Target, a DUF3906 domain-containing protein from Bacillaceae: MNTYRIQMNCGQIAYLCDFFSQYEDEQIQTVLLSANRVQAVFEAKTPLDIEEAVKHLKQVFQLSKFGPGLYFTIKNM

Starting antibody Fv: VH: QVQLQESGPGLVKPSETLSLTCTVSGSPLSLLTIHWVRQPPGKGLEGLGVIRVVGNTRYNSALMSRVTISKDNSKSQVSLKMSSLTAADTAVYYCARGLDYKGLDVWGQGTTVTVSS VL: DIQMTQSPSSLSASLGDRVTISCSASQGIGNYLNWYQQKPDGTVKLLIYYTSRLHSGVPSRFSGSGSGTDYTLTISSLQPEDIATYYCQQSYGYVYTFGGGTKLEIK

Here is the predicted structure of the unmutated complex.
Amino acid sequence: MNTYRIQMNCGQIAYLCDFFSQYEDEQIQTVLLSANRVQAVFEAKTPLDIEEAVKHLKQVFQLSKFGPGLYFTIKNM
Amino acid sequence: QVQLQESGPGLVKPSETLSLTCTVSGSPLSLLTIHWVRQPPGKGLEGLGVIRVVGNTRYNSALMSRVTISKDNSKSQVSLKMSSLTAADTAVYYCARGLDYKGLDVWGQGTTVTVSS
Amino acid sequence: DIQMTQSPSSLSASLGDRVTISCSASQGIGNYLNWYQQKPDGTVKLLIYYTSRLHSGVPSRFSGSGSGTDYTLTISSLQPEDIATYYCQQSYGYVYTFGGGTKLEIK
């Protein structure tokens, strides 16, 4: 089990916060640590390595109700 | 653990403005999305609106002309104000933490507001 | 706002019965459908989120299913502590809306 700090950026950051503040699936858990108008930082707990974790987070948000309409980035800190 | 508690007047007169406070503990309010929900006696739950992490708000379309939600992160308090009260606004008022993926996963105990002459 | 229609409005069943409550939305809500239990004392708790996922501490006799506009809550074997009113709620829109509720009583 690995713990990472993940930075997300989006002009509509509140919707990533609503989605990832206490997100959980079979692969990953995330908790919101901090946010401003365009950036949020999360703690991610996962058995995945960091590259697969970032890919997974991008995929799950892209498939959510807001993902297709937003430009966002997710990266390791 | 996030905990929420509503407070405010129990009795308010018609035409006045209701002012309720939701006090947040266990997590910084700056990291939370907070909803207000009410329930008139013998009726169902009705969402009033939401204030999100960076302070953006959305309101129930039937009530949006009368409802304002604001917050003070330094005091860990979310405020609900509702103007032009009538007897129809008599209800139990709840605040709740919201997540789009999980809905309203933490609720306060509720505070009863009676609108009467 | 998205309208939620819940049926039945009340239901009486015996202990051990399988109970089903239905909920429909005025438009597709992408499985952003949650279920809440309100006890007679007014306490509200999340039961199920995102159509079928059990919230922490919820007994496995509760389950949810559905897609698109039509969703269902099932209690597989009714217990005495399940006396409550049950609400569905969509979290797809910017403003969340609830069904009218189903009051469940035990015969």
């Amino acid at each position: 089990m690995n713990t990472y700090r993940i930075q997300m950026n989006c002009g509509q950051i509140a919707y990533l916060c609503d989605f990832f503040s206490q997100y959980e699936d079979e692969q990953i858990q995330t908790v919101l640590l901090s946010a401003n108008r365009v950036q949020a930082v999360f703690e991610a707990k996962t058995p995945l390595d960091i590259e697969e974790a970032v890919k997974h987070l991008k995929q799950v948000f892209q498939l959510s109700k807001f993902g297709p309409g937003l430009y966002f980035t997710i990266k390791n800190m | 653990q996030v905990q929420l508690q509503e407070s405010g007047p129990g009795l308010v007169k018609p035409s006045e403005t209701l002012s309720l406070t939701c006090t947040v503990s266990g997590s910084p309010l700056s990291l939370l999305t907070i909803h207000w929900v009410r329930q008139p006696p013998g009726k169902g739950l009705e969402g009033l609106g939401v204030i999100r992490v960076v302070g953006n708000t959305r309101y129930n379309s039937a009530l949006m002309s009368r409802v304002t939600i604001s917050k003070d992160n330094s005091k860990s308090q979310v405020s609900l104000k509702m103007s032009s009260l009538t007897a129809a606004d008599t209800a139990v008022y709840y605040c709740a933490r919201g997540l789009d993926y999980k809905g309203l996963d933490v609720w306060g105990q509720g505070t009863t507001v009676t609108v009467s002459s | 706002d998205i309208q939620m229609t819940q049926s039945p409005s009340s239901l009486s069943a015996s202990l051990g019965d399988r109970v089903t409550i239905s909920c429909s939305a005025s438009q597709g809500i992408g499985n952003y459908l949650n279920w809440y239990q309100q006890k007679p004392d007014g306490t509200v708790k999340l039961l199920i989120y995102y159509t079928s996922r059990l919230h922490s501490g919820v007994p496995s006799r509760f389950s949810g299913s559905g897609s698109g506009t039509d969703y269902t809550l099932t209690i597989s074997s009714l217990q005495p502590e399940d006396i409550a009113t049950y609400y569905c709620q969509q979290s797809y829109g910017y403003v969340y809306t609830f069904g009218g509720g189903t009051k469940l009583e035990i015969k």

The site spans a helix carrying A14, Y15 and D18, strand residues around Q22 and L32, and a loop bearing K65 and F66. Antibody residues are labelled heavy-chain or light-chain and numbered sequentially along each chain; unlabelled residues are the target's. All structures and binding effects here are computed, not measured.

Round 1 tries heavy-chain R52H in CDR-H2, where the arginine lies against A14 and Y15 and forms a salt bridge with D18. The variant is predicted to bind more avidly than the starting design and becomes the baseline. The histidine keeps A14 and hydrogen-bonds to D18, while heavy-chain V53 reaches L32. A compact ring may suit this helix face better than a long, flexible cation.

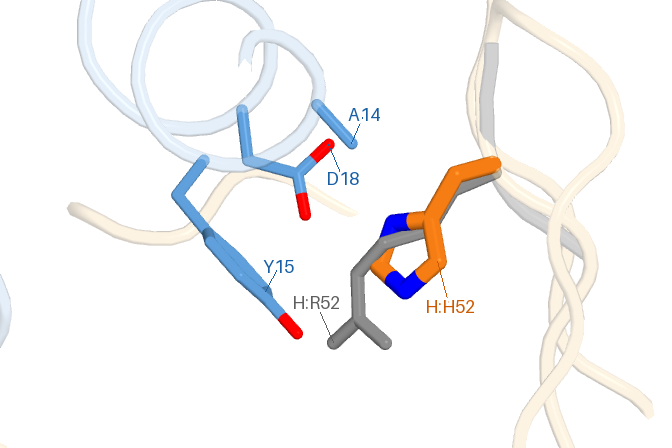
Heavy-chain R52H beside A14, Y15 and D18, with the old side chain gray, the new one orange and target residues blue. Throughout, dashed lines are the polar contacts of just the one model drawn; some don't hold up in repeat predictions, and the text doesn't count them.

Round 2 is heavy-chain R97I + light-chain Y32F. The CDR-H3 arginine grazes Q22; the CDR-L1 tyrosine rests on K65 and hydrogen-bonds to its backbone. My prediction is that the pair greatly weakens binding, so the baseline stays. No reliable pose emerges. Both edits remove polar groups, but their effects cannot be separated.

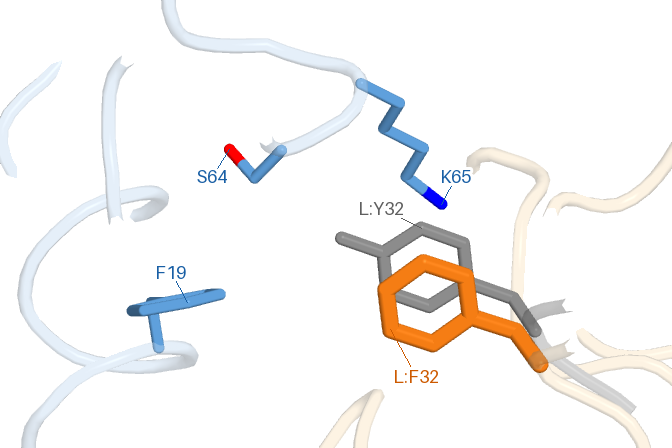
Light-chain Y32F near F19, S64 and K65.

Round 3 is heavy-chain R97T + light-chain S91Q, replacing the same arginine near Q22 and a CDR-L3 serine whose backbone hydrogen-bonds to K65. What this does in the model is sharply reduce binding, and both edits are dropped. The pose is too uncertain for contacts to explain why.

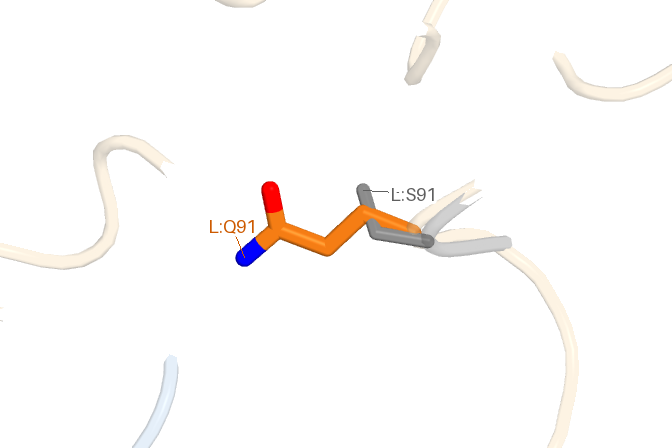
Light-chain S91Q laid onto the baseline pose, with no target residue close enough to draw.

Round 4 is heavy-chain V53A + D100P. The valine sits against C17 and L32. The CDR-H3 aspartate lies on D18, shares a backbone hydrogen bond with it and forms a salt bridge with K65. With these edits in place, predicted binding is far worse; neither is kept. There is no dependable pose, though proline lacks both the charge and a backbone NH, and alanine offers less hydrophobic surface.

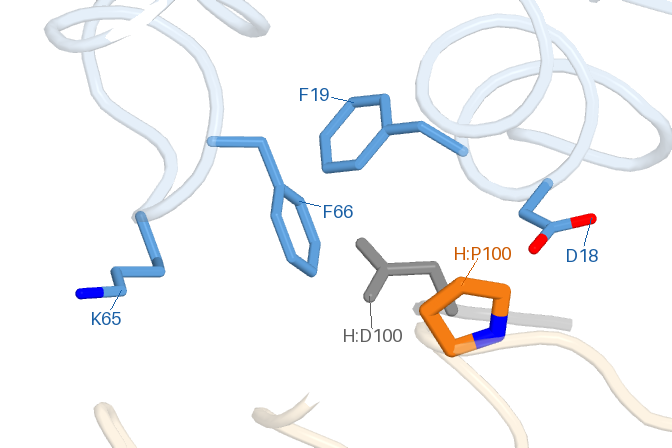
Heavy-chain D100P among D18, F19, K65 and F66.

Round 5 tries heavy-chain R97Y alone, at the arginine that skims Q22. The edit disfavors modelled binding and is set aside. The tyrosine also hardly reaches Q22. Heavy-chain Y101 gains hydrogen bonds to the Q22 and Y23 backbones, but heavy-chain D100 loses its backbone bond and packing with D18, leaving their like charges close. The arginine may support the loop's shape, which would fit rounds 2 and 3.

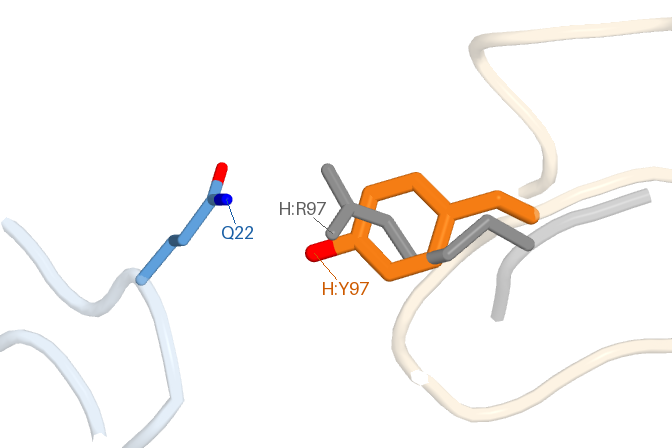
Heavy-chain R97Y near Q22.

Round 6 is heavy-chain L31F + N56Q. The CDR-H1 leucine contacts L32, and the CDR-H2 asparagine brushes A14. The variant is expected to bind less avidly than the baseline, which stands. The phenylalanine covers L32 and L33, the glutamine hydrogen-bonds to Q12, and heavy-chain Y101 engages Q22. These added contacts do not explain the decline.

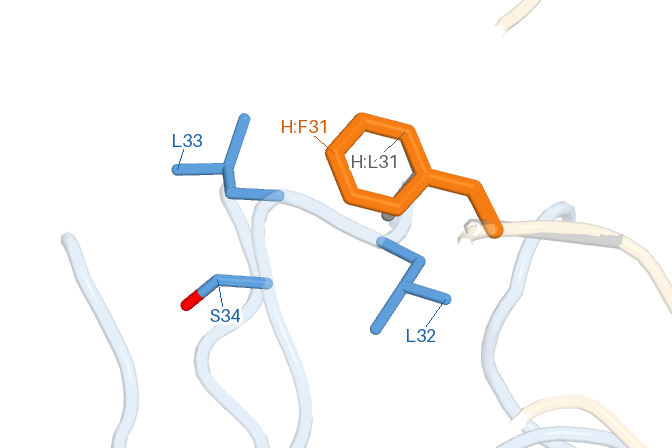
Heavy-chain L31F beside L32, L33 and S34.

Round 7 tries heavy-chain D100Y, replacing the aspartate that links D18 and K65. My reading of the prediction is that binding weakens greatly, and the edit is discarded. The tyrosine preserves the backbone bond to D18 and lies against D18, F19 and F66, but the salt bridge is gone. Aromatic packing apparently cannot replace charge pairing with K65.

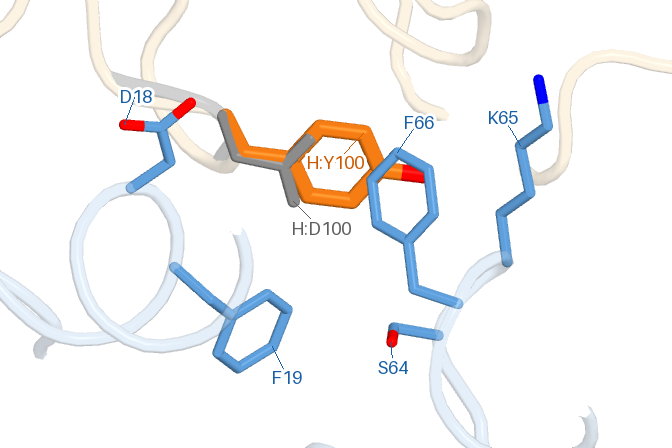
Heavy-chain D100Y among D18, F19, K65 and F66.

Round 8 is heavy-chain V53I + V54Q. The first valine touches C17 and L32, the second I13, A35 and N36. Together the edits cut predicted binding steeply, so both valines stay. No trustworthy pose results. This largely nonpolar patch may tolerate added bulk or polarity poorly, though either edit could be responsible.

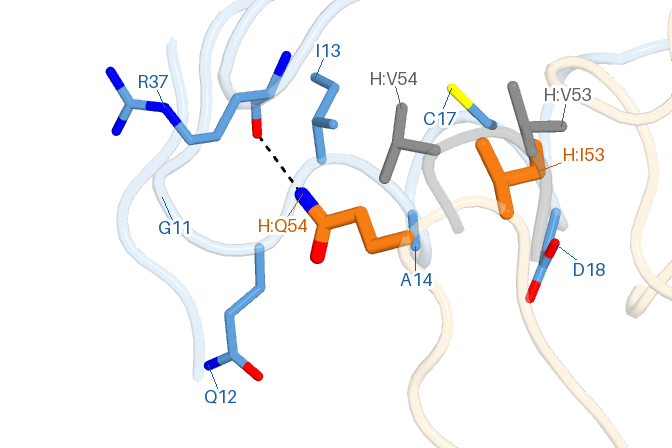
Heavy-chain V53I + V54Q near I13, A14, C17 and D18.

Round 9 isolates light-chain S91Q, at the serine whose backbone binds K65. With glutamine in place, the antibody is predicted to bind worse, and the baseline holds. The backbone bond survives, but light-chain Y92 loses its own bond to K65 and light-chain Y94 leaves Y15. The long side chain may nudge CDR-L3 out of position.

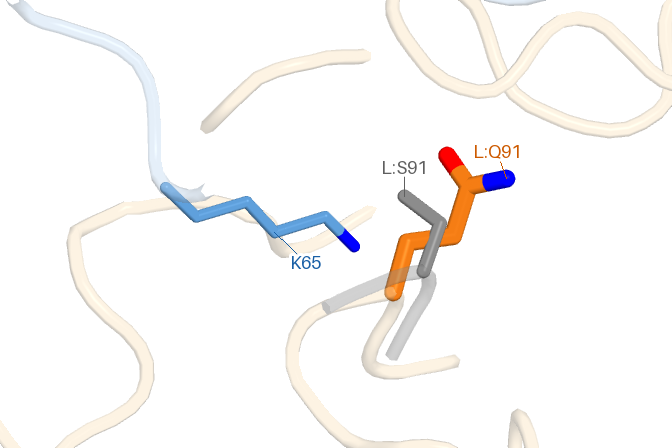
Light-chain S91Q beside K65.

Round 10 is light-chain Y32R + Y92L. Both tyrosines lie against K65 and hydrogen-bond with it, the first to its backbone, the second through its own backbone. The pair strongly disfavors computed binding and is dropped. Both replacements still touch K65, but neither hydrogen bond remains, and new heavy-chain Y101 contacts with Q22 do not compensate. Losing both rings at once may leave the lysine poorly held.

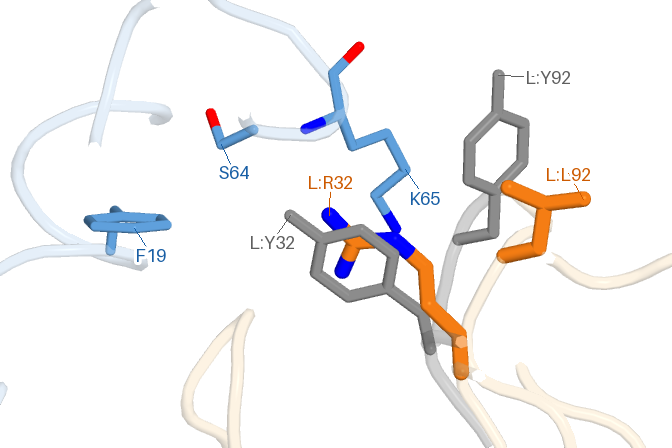
Light-chain Y32R + Y92L near F19, S64 and K65.

Round 11 is heavy-chain H52Y + light-chain Y92R. The histidine touches A14 and hydrogen-bonds to D18; the light-chain tyrosine rests on K65 and binds it through the backbone. The variant is predicted to bind more avidly and becomes the baseline. The new tyrosine spans A14, Y15 and D18, while the arginine keeps only the packing on K65. Heavy-chain D100 adds a backbone bond to D18, despite their neighboring negative charges. Broader helix coverage may help, but neither edit is tested alone.

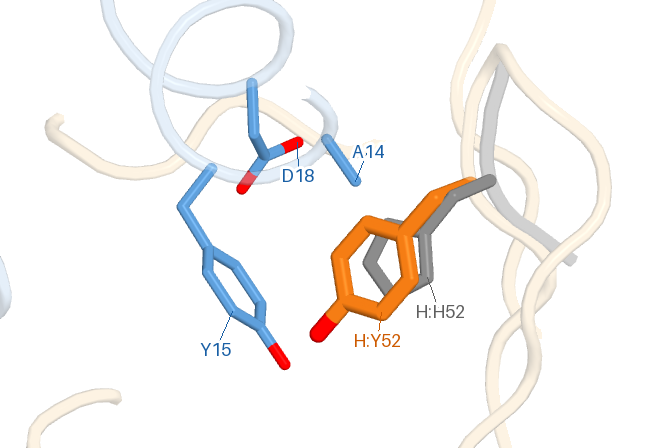
Heavy-chain H52Y beside A14, Y15 and D18.

Round 12 is heavy-chain R58H + L99S. The CDR-H2 arginine hydrogen-bonds to Y15; the CDR-H3 leucine only skirts D18, S21 and Q22. My expectation from the model is much weaker binding, so neither edit is kept. The histidine scarcely reaches Y15, and the serine settles against D18. Heavy-chain D100 loses its backbone-to-backbone bond with D18 and its packing on D18 and F19. These losses seem to outweigh new backbone bonds from light-chain R92 and G93 to K65.

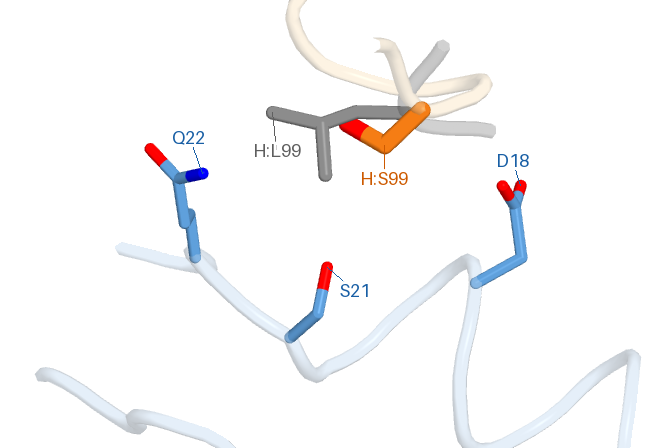
Heavy-chain L99S near D18, S21 and Q22.

Round 13 is heavy-chain Y101G + light-chain Y32G. The CDR-H3 tyrosine contacts F19, Q22 and Y23 and hydrogen-bonds to the Q22 backbone; the light-chain tyrosine holds K65. What the pair does, in the calculation, is drastically reduce binding, and the baseline is unchanged. No pose is credible. Two glycines probably strip away too much surface and loosen the loops.

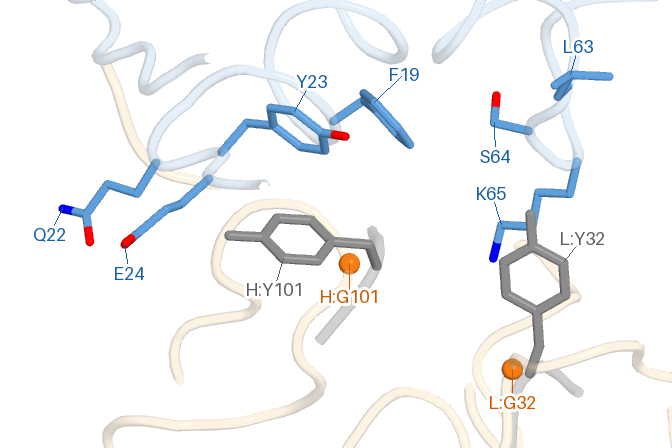
Heavy-chain Y101G + light-chain Y32G laid onto the baseline pose, near F19, Q22, Y23 and K65.

Round 14 is heavy-chain L99S + light-chain S91N, replacing the leucine at the edge of D18, S21 and Q22 and the serine whose backbone binds K65. With both in place, predicted binding improves, giving a new baseline. Heavy-chain S99 and D105 hydrogen-bond to Q22. The asparagine, shorter than round 9's glutamine, keeps the K65 bond, and heavy-chain D100 now also packs against K65. The gain belongs to the pair, but it suggests that round 12 suffered from heavy-chain R58H or from that particular combination.

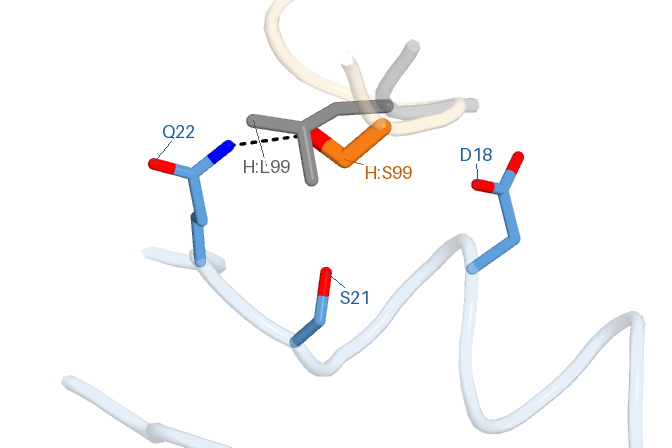
Heavy-chain L99S beside D18, S21 and Q22.

Round 15 tries heavy-chain Y101R, where the tyrosine now lies against Y23. The edit favors modelled binding and is carried forward. The arginine keeps Y23 and hydrogen-bonds to the E24 backbone. Light-chain Y49 also binds E24, and heavy-chain D100 trades packing on K65 for F66, while light-chain Y32 lets go of K65. A long, positive side chain plausibly suits the acidic stretch from E24 to E26.

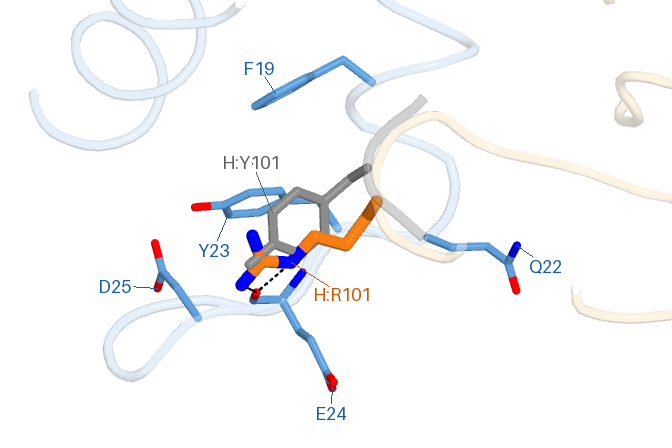
Heavy-chain Y101R near Q22, Y23, E24 and D25.

The best design carries heavy-chain R52Y + L99S + Y101R and light-chain S91N + Y92R. Its interface is confidently modelled, and it is predicted to bind far better than the start.

Final sequence: VH: QVQLQESGPGLVKPSETLSLTCTVSGSPLSLLTIHWVRQPPGKGLEGLGVIYVVGNTRYNSALMSRVTISKDNSKSQVSLKMSSLTAADTAVYYCARGSDRKGLDVWGQGTTVTVSS VL: DIQMTQSPSSLSASLGDRVTISCSASQGIGNYLNWYQQKPDGTVKLLIYYTSRLHSGVPSRFSGSGSGTDYTLTISSLQPEDIATYYCQQNRGYVYTFGGGTKLEIK

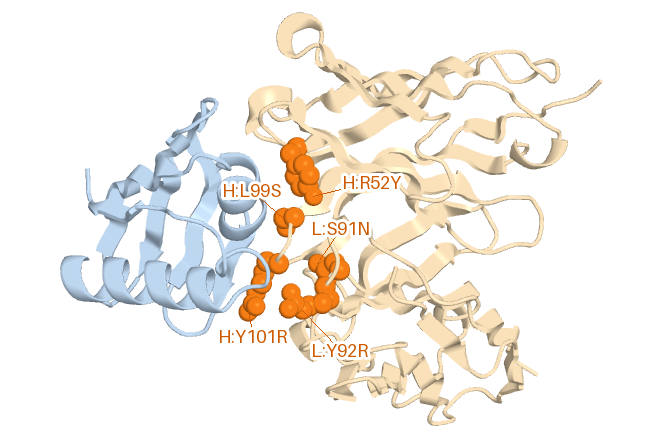
The final complex, with the target pale blue, the antibody pale orange and side chains that differ from the start as orange spheres.

Along the helix, the predictions favor a ring at heavy-chain 52 over A14, Y15 and D18, heavy-chain R58 reaching Y15, and valines at heavy-chain 53 and 54 against I13, C17 and L32. At the center they favor heavy-chain D100, with its backbone on D18 and its charge on K65. From Q22 to E26 they favor polar partners: heavy-chain R97, S99 and D105 for Q22, heavy-chain R101 and light-chain Y49 for E24, and light-chain R53 forming a salt bridge with E26. K65 also takes backbone bonds from light-chain N91 and G93, with light-chain Y94 against Y15 and F66.

The predictions argue against replacing heavy-chain D100 or R97 and against glutamine at light-chain 91. Changing light-chain Y32 or the two heavy-chain valines also looks risky, though the evidence comes only from paired edits. Extra contacts elsewhere do not appear to compensate for a weaker hold on D18 and K65.